The target was the tRNA (guanine-N(7)-)-methyltransferase of an Acidobacteriota bacterium.

Target sequence: MISRQRTGHRAVTCSQGFCEARLNDLSAGQGVDSLFPIRRPLELEIGCGKGRFIIRSAVAYPDRNFLAVEVARRFHNIALRRANSRQLANLRLLCTDAKFLIRHVLADASLRAVHILFPDPWPKTRHKKRRMLQPDLLHALLRVLEDDGCLHIATDHQEYWEAILVAVAGVPELVRMSRFTLDDRLPVGELGHTNYEVKYRRTGRVINQGTWRRRGRKEKPGEGDSPGR

Starting nanobody (VHH), numbered sequentially along the chain: QVQLVESGGGLAQAGGSLRLSCAASGRTFSIDAMAWFRQPPGKEREFVAAGTWSMSSTYYADSVKGRFTISRDNAKNTVYLQMNSLKPEDTAVYYCAAILSTPSSGSDSSKYWGQGTQVTVSS

The two are predicted to dock like this:
């Protein structure tokens, strides 16, 4: 029997899983808040992989809603099985393209935080245009981040990290914060360890992490970026 | 702590060239990227160019792409902005910024700024 989704406006907790979301479950103008039984501050993970970070986050912060997007069906399915075993009302998983979600589905100022953890580094020069963290994505994120909302990035690829810093430099609405507070949410053993002021090596790699605050839309540029010291 | 000193600003004719310098001193080993910003008269500060410390990766604002080049002299810890084909709309105070991988205390202090150098382009 088809409980199909093209005409539905409501979150679907179908036979495929409590936490599964599909684009067909969303209607124009409803936004992703309709996926959750209670409206709460919303956080997004782009490229959630097998879901360890976002599931841990949803468990630790029941007062927030979490949306995860993963384009790879096999990773999405693993994350979905793990999430469904916990039946978290504040977590939804979506298998789609992140840029499409950000540009066409998410509402203005709708996200408290965005997490991009260990994105594919595409190390060959001819492939670097495939990298997710480019100026175009960063500008698109400005629309969907709320005032003072945060962008969290982690990578163990040093050259990509440096390119990320260059790309973010072109987005003055993103202000680099000092230490970030994701350490207790990062998966142990696979993503390495937290680092406040010191980079750690893990299997020959340094893990780089950063948090950027979206400057408030009425906040004057430069007041938090004083010239000189 | 990092200190930045800009130089090389001044008056140029449209179509002319200038080269700005940004001398970095102090804990320069902590710099991951360098950037140039500008503030045109009566406008907000805007991004111009950035490069990784090694200059292996660079990015330019659309308004200056193809005309401006960011580079670094490794021996002198000096970053340059070569500005060619100057236009009157390039008139601004130009600021150099150092971007650190680990921000200092005080959550919004991830960039260290120079004091700026004036560039004026006449018709």

All structures and binding effects described here were predicted by computation, and none was measured experimentally.

The first variant carried Y112->N in CDR3 of the binder, where the tyrosine had no consistent contact with the target. Predicted affinity decreased, and the starting design remained the reference, the best design so far. The variant could not be placed on the target with confidence. Lost contacts did not explain this, although a small polar side chain may have supported the binder's own loop less well than a bulky one.

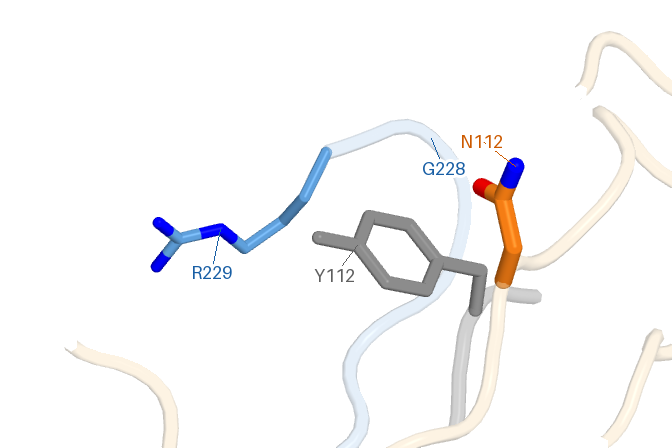
Y112->N near target G228 and R229, with the old side chain in gray, the new one in orange and target residues in blue. In every panel, a dashed line is a polar contact in that particular model; the text goes by what most predictions agree on, which may be fewer bonds.

S101->Y altered a CDR3 serine whose backbone was hydrogen-bonded to target R176. Predicted binding was much stronger, and this variant became the reference. Y101 packed against R176 and formed a hydrogen bond to the backbone of target M177. The pose shifted: binder P103 left R176 and S178, while binder G106 and D108 gained hydrogen bonds to S178, and the backbone of binder S109 paired with that of R176. Tyrosine offers both a flat surface for the long arginine side chain and a polar tip, which probably helped seat CDR3 along this target strand and the loop after it.

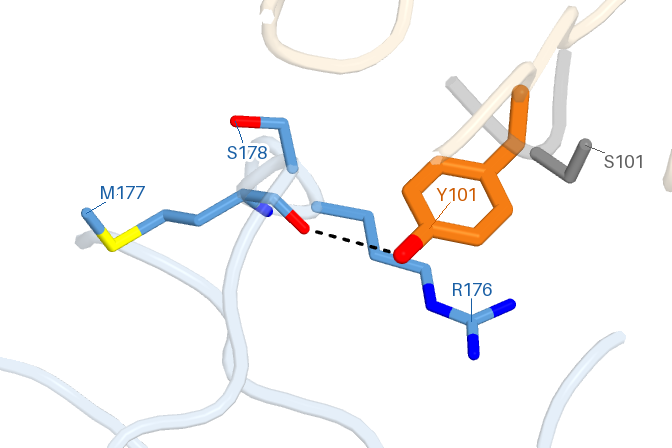
S101->Y with target R176, M177 and S178, the old binder being superimposed on the new pose.

A50->H and Y101->H were introduced together. In CDR2, A50 had only grazed V166 and A169 on the target helix, while Y101 had contacted R176 and M177. The pair was strongly disfavored by the calculation and gave no reliable pose. Histidine might have been too large and polar for the space at position 50, or too short to replace tyrosine at 101, but the effects could not be separated.

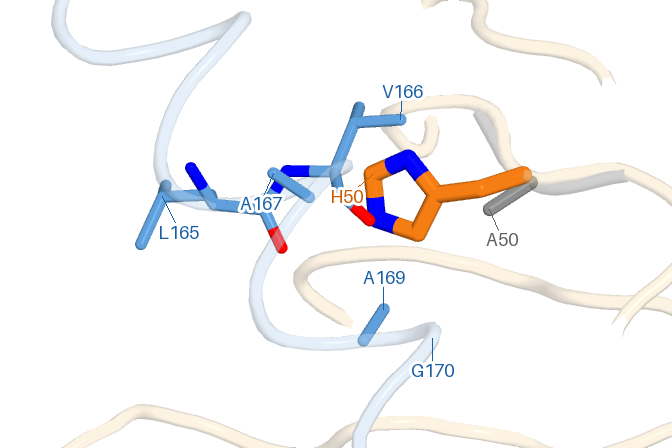
A50->H beside target L165, V166, A167, A169 and G170, with the variant superimposed on the earlier design's pose.

In the variant T52->Y, the change fell on a CDR2 threonine that lay against E162 of the target helix. The predicted effect was negative. Y52 packed against E162 and L165, and binder D32 also reached L165, but the pose moved. Binder D108 lost its contacts with M177 and S178, and S109 lost its backbone pairing with R176. The larger ring seemed to gain contact with the helix at the expense of the CDR3 interactions.

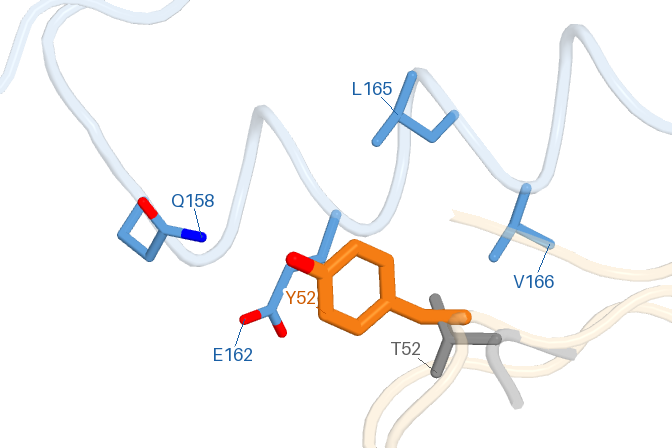
T52->Y with target Q158, E162, L165 and V166.

Another variant combined Y101->H with S110->R, both in CDR3. Y101 had rested on R176 and bonded to the M177 backbone, whereas S110 had no persistent target contact. Predicted affinity decreased sharply. H101 made only marginal contact with R176, and binder G106 and D108 lost their hold on the target's M177–S178 loop. New packing of R110 on target G224, and of binder Y59 on V166, did not compensate. Both variants containing H101 had fared poorly, consistent with a need for the longer tyrosine, although neither tested that change alone.

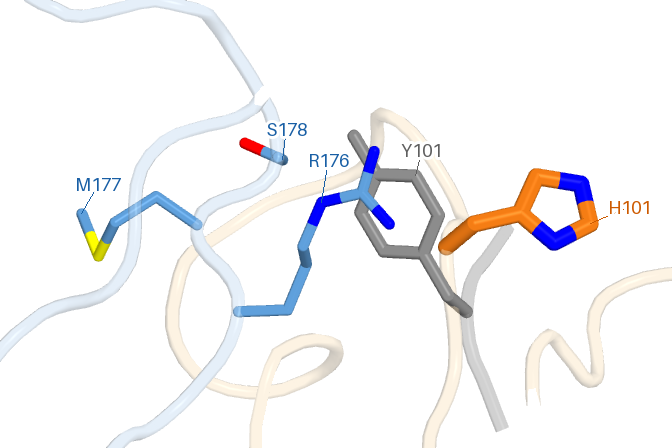
Y101->H with target R176, M177 and S178.

S57->W replaced a CDR2 serine that packed against target E162. This change was predicted to destabilize the complex severely, and no dependable binding geometry emerged. The large indole ring probably could not be accommodated where CDR2 approached the helix so closely.

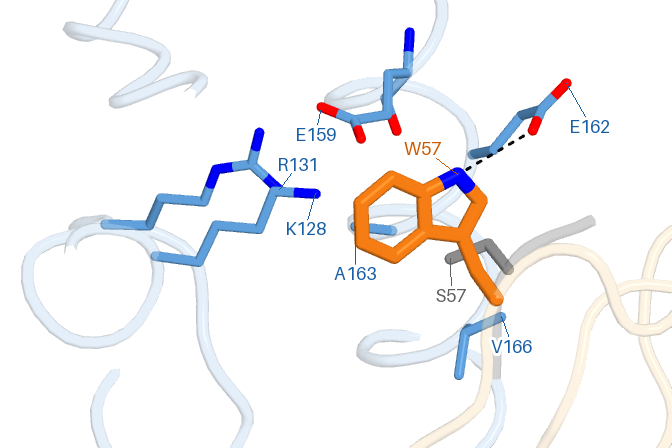
S57->W amid target K128, R131, E159, E162, A163 and V166.

At the neighboring binder position, S56->E changed a serine that was hydrogen-bonded to target E162. Predicted binding was much weaker, and the pose was uncertain. A likely reason was that a hydrogen-bond donor had been exchanged for a carboxylate, which would repel the negatively charged E162.

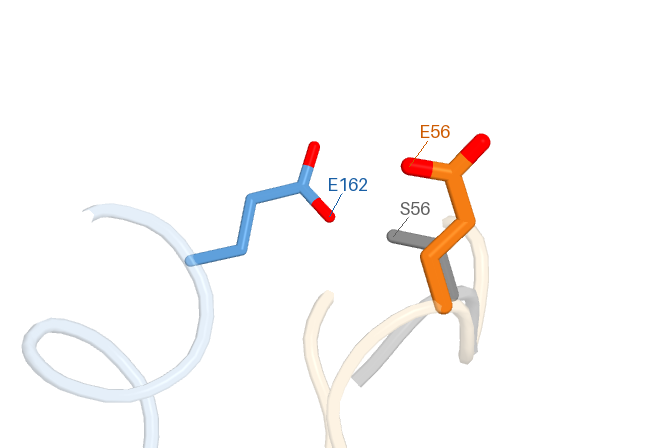
S56->E and target E162, with the variant overlaid on the earlier design's pose.

D108->S shortened a CDR3 residue that packed against target M177 and formed a hydrogen bond to the S178 backbone. The predicted effect was strongly negative, with no well-defined placement of the binder. A carboxylate is a good acceptor for a backbone amide, and the shorter, neutral serine may have been unable to secure the target loop in the same way.

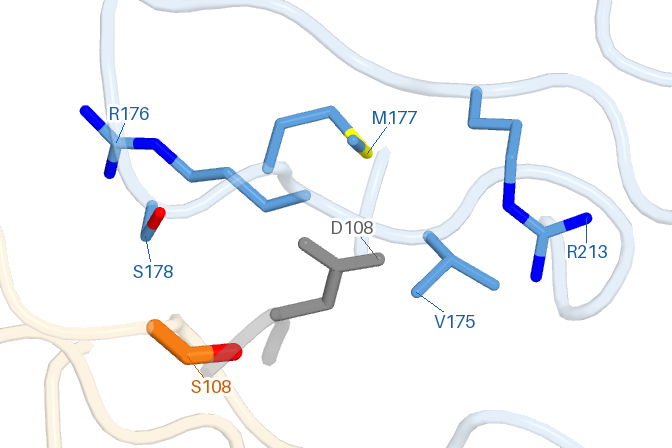
D108->S with target V175, R176, M177, S178 and R213.

The adjacent change, S109->E, involved a serine that packed against target R176 and was hydrogen-bonded to its backbone, in part through main-chain pairing. Predicted affinity increased, making this variant the reference. E109 kept those interactions and added packing against target V175. Elsewhere, binder D108 gained a further hydrogen bond to S178 and framework W113 packed against target P172, while binder D32 lost a salt bridge with R176. E109 formed no salt bridge of its own, so the gain may have come from a better seating of CDR3 on the strand rather than from charge.

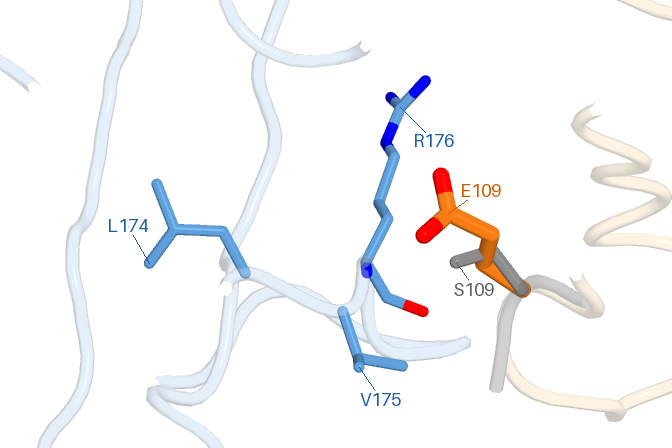
S109->E with target L174, V175 and R176.

D32->E in CDR1 was paired with Y59->L in CDR2. D32 had no stable target contact in the reference, and Y59 packed against target P135. The calculation favored the combination, which was carried forward as the reference. E32 packed against L165 and formed a salt bridge with R176, plausibly because of its additional methylene group. L59 retained P135 and also contacted V166 and A167, a nonpolar patch well suited to a branched aliphatic side chain. Either change, or both, could have produced the gain.

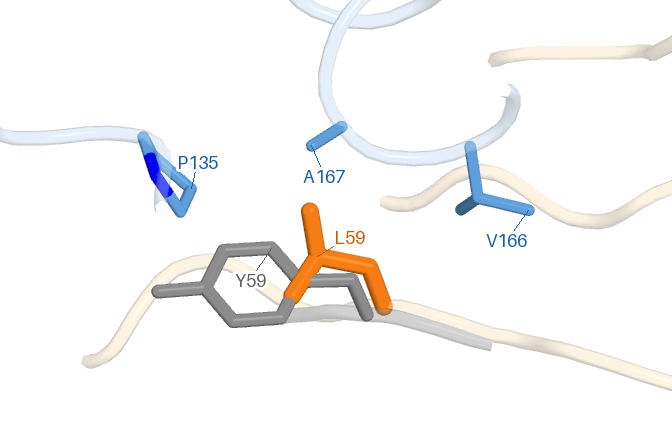
Y59->L with target P135, V166 and A167.

Y112->F removed the hydroxyl from a binder tyrosine that now lay against S226, in a loop near the target's C terminus. Predicted affinity was essentially unchanged, and the reference was kept. F112 packed against target G224 and made a main-chain hydrogen bond with it. The hydroxyl therefore appeared dispensable, and one contact with this loop seemed about as useful as another.

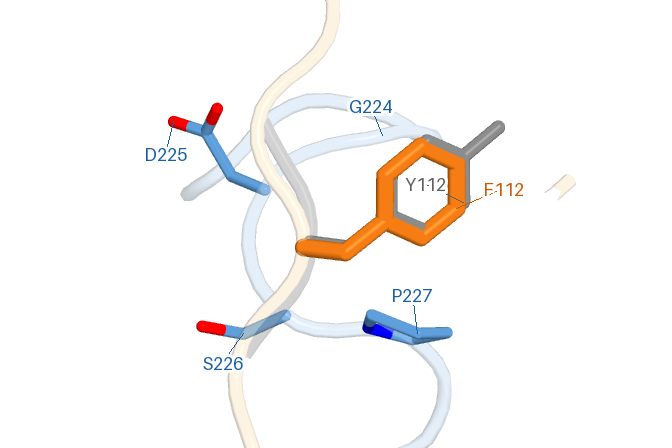
Y112->F with target G224, D225, S226 and P227.

E109->A truncated the binder glutamate that packed against V175 and R176 and bonded to the R176 backbone. The predicted effect was about neutral, so E109 was retained. A109 lost the V175 contact and a hydrogen bond, but preserved the main-chain pairing and packing with R176. This suggested that the backbone mattered most here and that the carboxylate was not required. The contacts did not explain why alanine matched glutamate when serine, in an earlier background, had not.

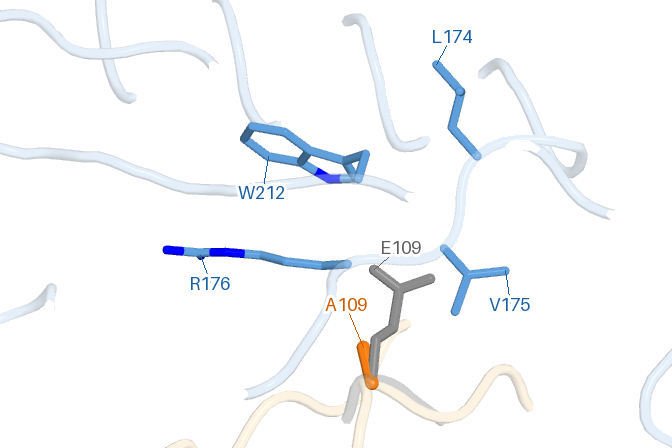
E109->A with target L174, V175, R176 and W212.

The variant S107->Y enlarged a CDR3 residue that only brushed target S178. It was neither favored nor disfavored by the calculation and was not adopted. Y107 made equally little contact with S178, while binder W113 gained a hydrogen bond to the backbone of target G222 and E109 lost one to the R176 backbone. Position 107 probably lay at the rim of the interface, where bulk was tolerated but added little.

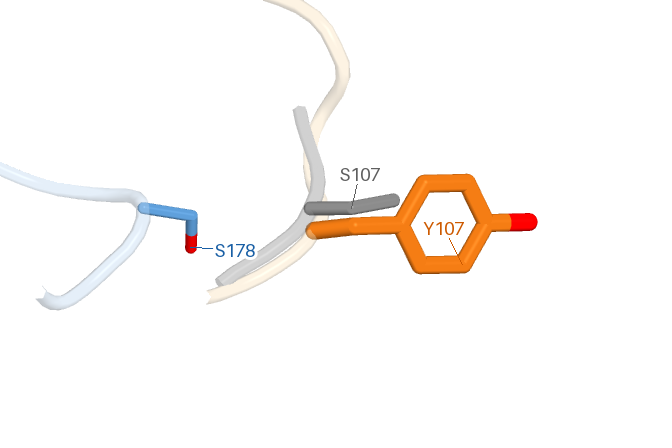
S107->Y beside target S178.

With Y112->I, the tyrosine resting on target S226 was exchanged for an aliphatic residue. Predicted binding was about as strong as that of the reference, which stayed in place. I112 scarcely reached S226, implying that neither this contact nor an aromatic ring was important. Taken with the phenylalanine and asparagine results, this was compatible with a preference for a bulky, largely nonpolar residue, although asparagine had been tested only in the starting design.

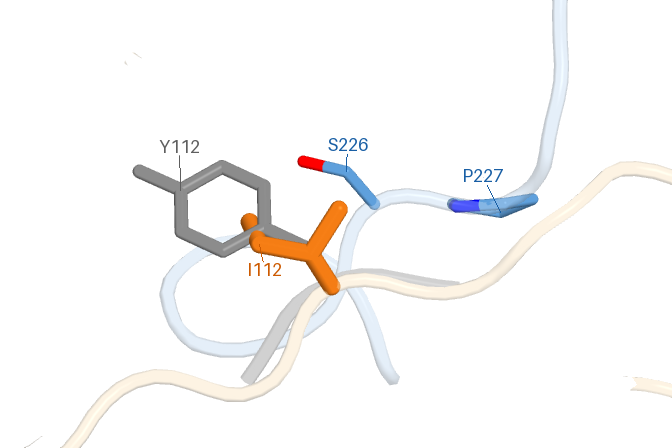
Y112->I with target S226 and P227.

A35->L changed a CDR1 alanine in light contact with target A169. The change was predicted to destabilize the complex and was not kept. L35 packed against A169, but binder I99 lost its contact with that residue, and binder K111 lost both its packing on P172 and its hydrogen bond to the L174 backbone. The leucine apparently competed for space already used by I99 and disturbed nearby CDR3 contacts.

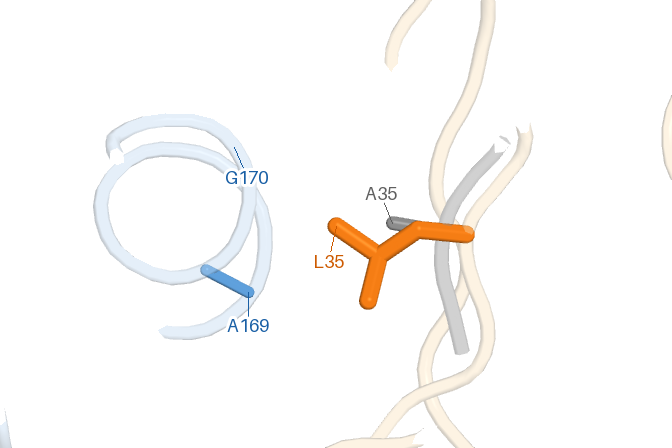
A35->L with target A169 and G170.

The best design overall carried D32->E, Y59->L, S101->Y and S109->E. Its predicted binding was much stronger than that of the starting nanobody, and its interface was modelled with confidence.

Final sequence: QVQLVESGGGLAQAGGSLRLSCAASGRTFSIEAMAWFRQPPGKEREFVAAGTWSMSSTLYADSVKGRFTISRDNAKNTVYLQMNSLKPEDTAVYYCAAILYTPSSGSDESKYWGQGTQVTVSS

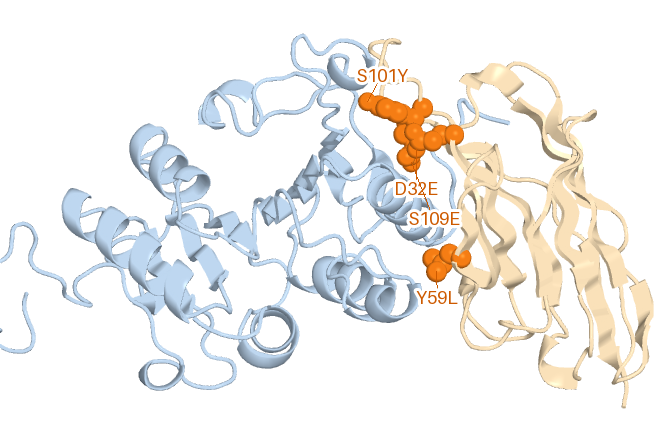
The whole final complex, with the target in pale blue, the binder in pale orange and the side chains that differ from the start as orange spheres.

Overall, the predictions favored a binder that engaged both the target's V175–S178 segment and its E162–G170 helix. Along the former, they favored tyrosine at binder position 101, aspartate at 108 and main-chain pairing at 109, where glutamate or alanine served. On the helix, they favored small polar residues near E162 (binder T52, S56 and S57), while binder F37, F47 and I99 covered the nonpolar A169, G170 and P172. Binder E32, reaching R176, and L59, lying on P135, V166 and A167, were favored as a pair. Position 107 accepted serine or tyrosine, and 112 accepted several bulky, largely nonpolar residues. The calculations argued against added bulk at 35, 52 and 57, a negative charge at 56, serine at 108, asparagine at 112 and the combinations containing histidine at 101. Extra local packing was not favored when it came at the cost of existing CDR3 contacts.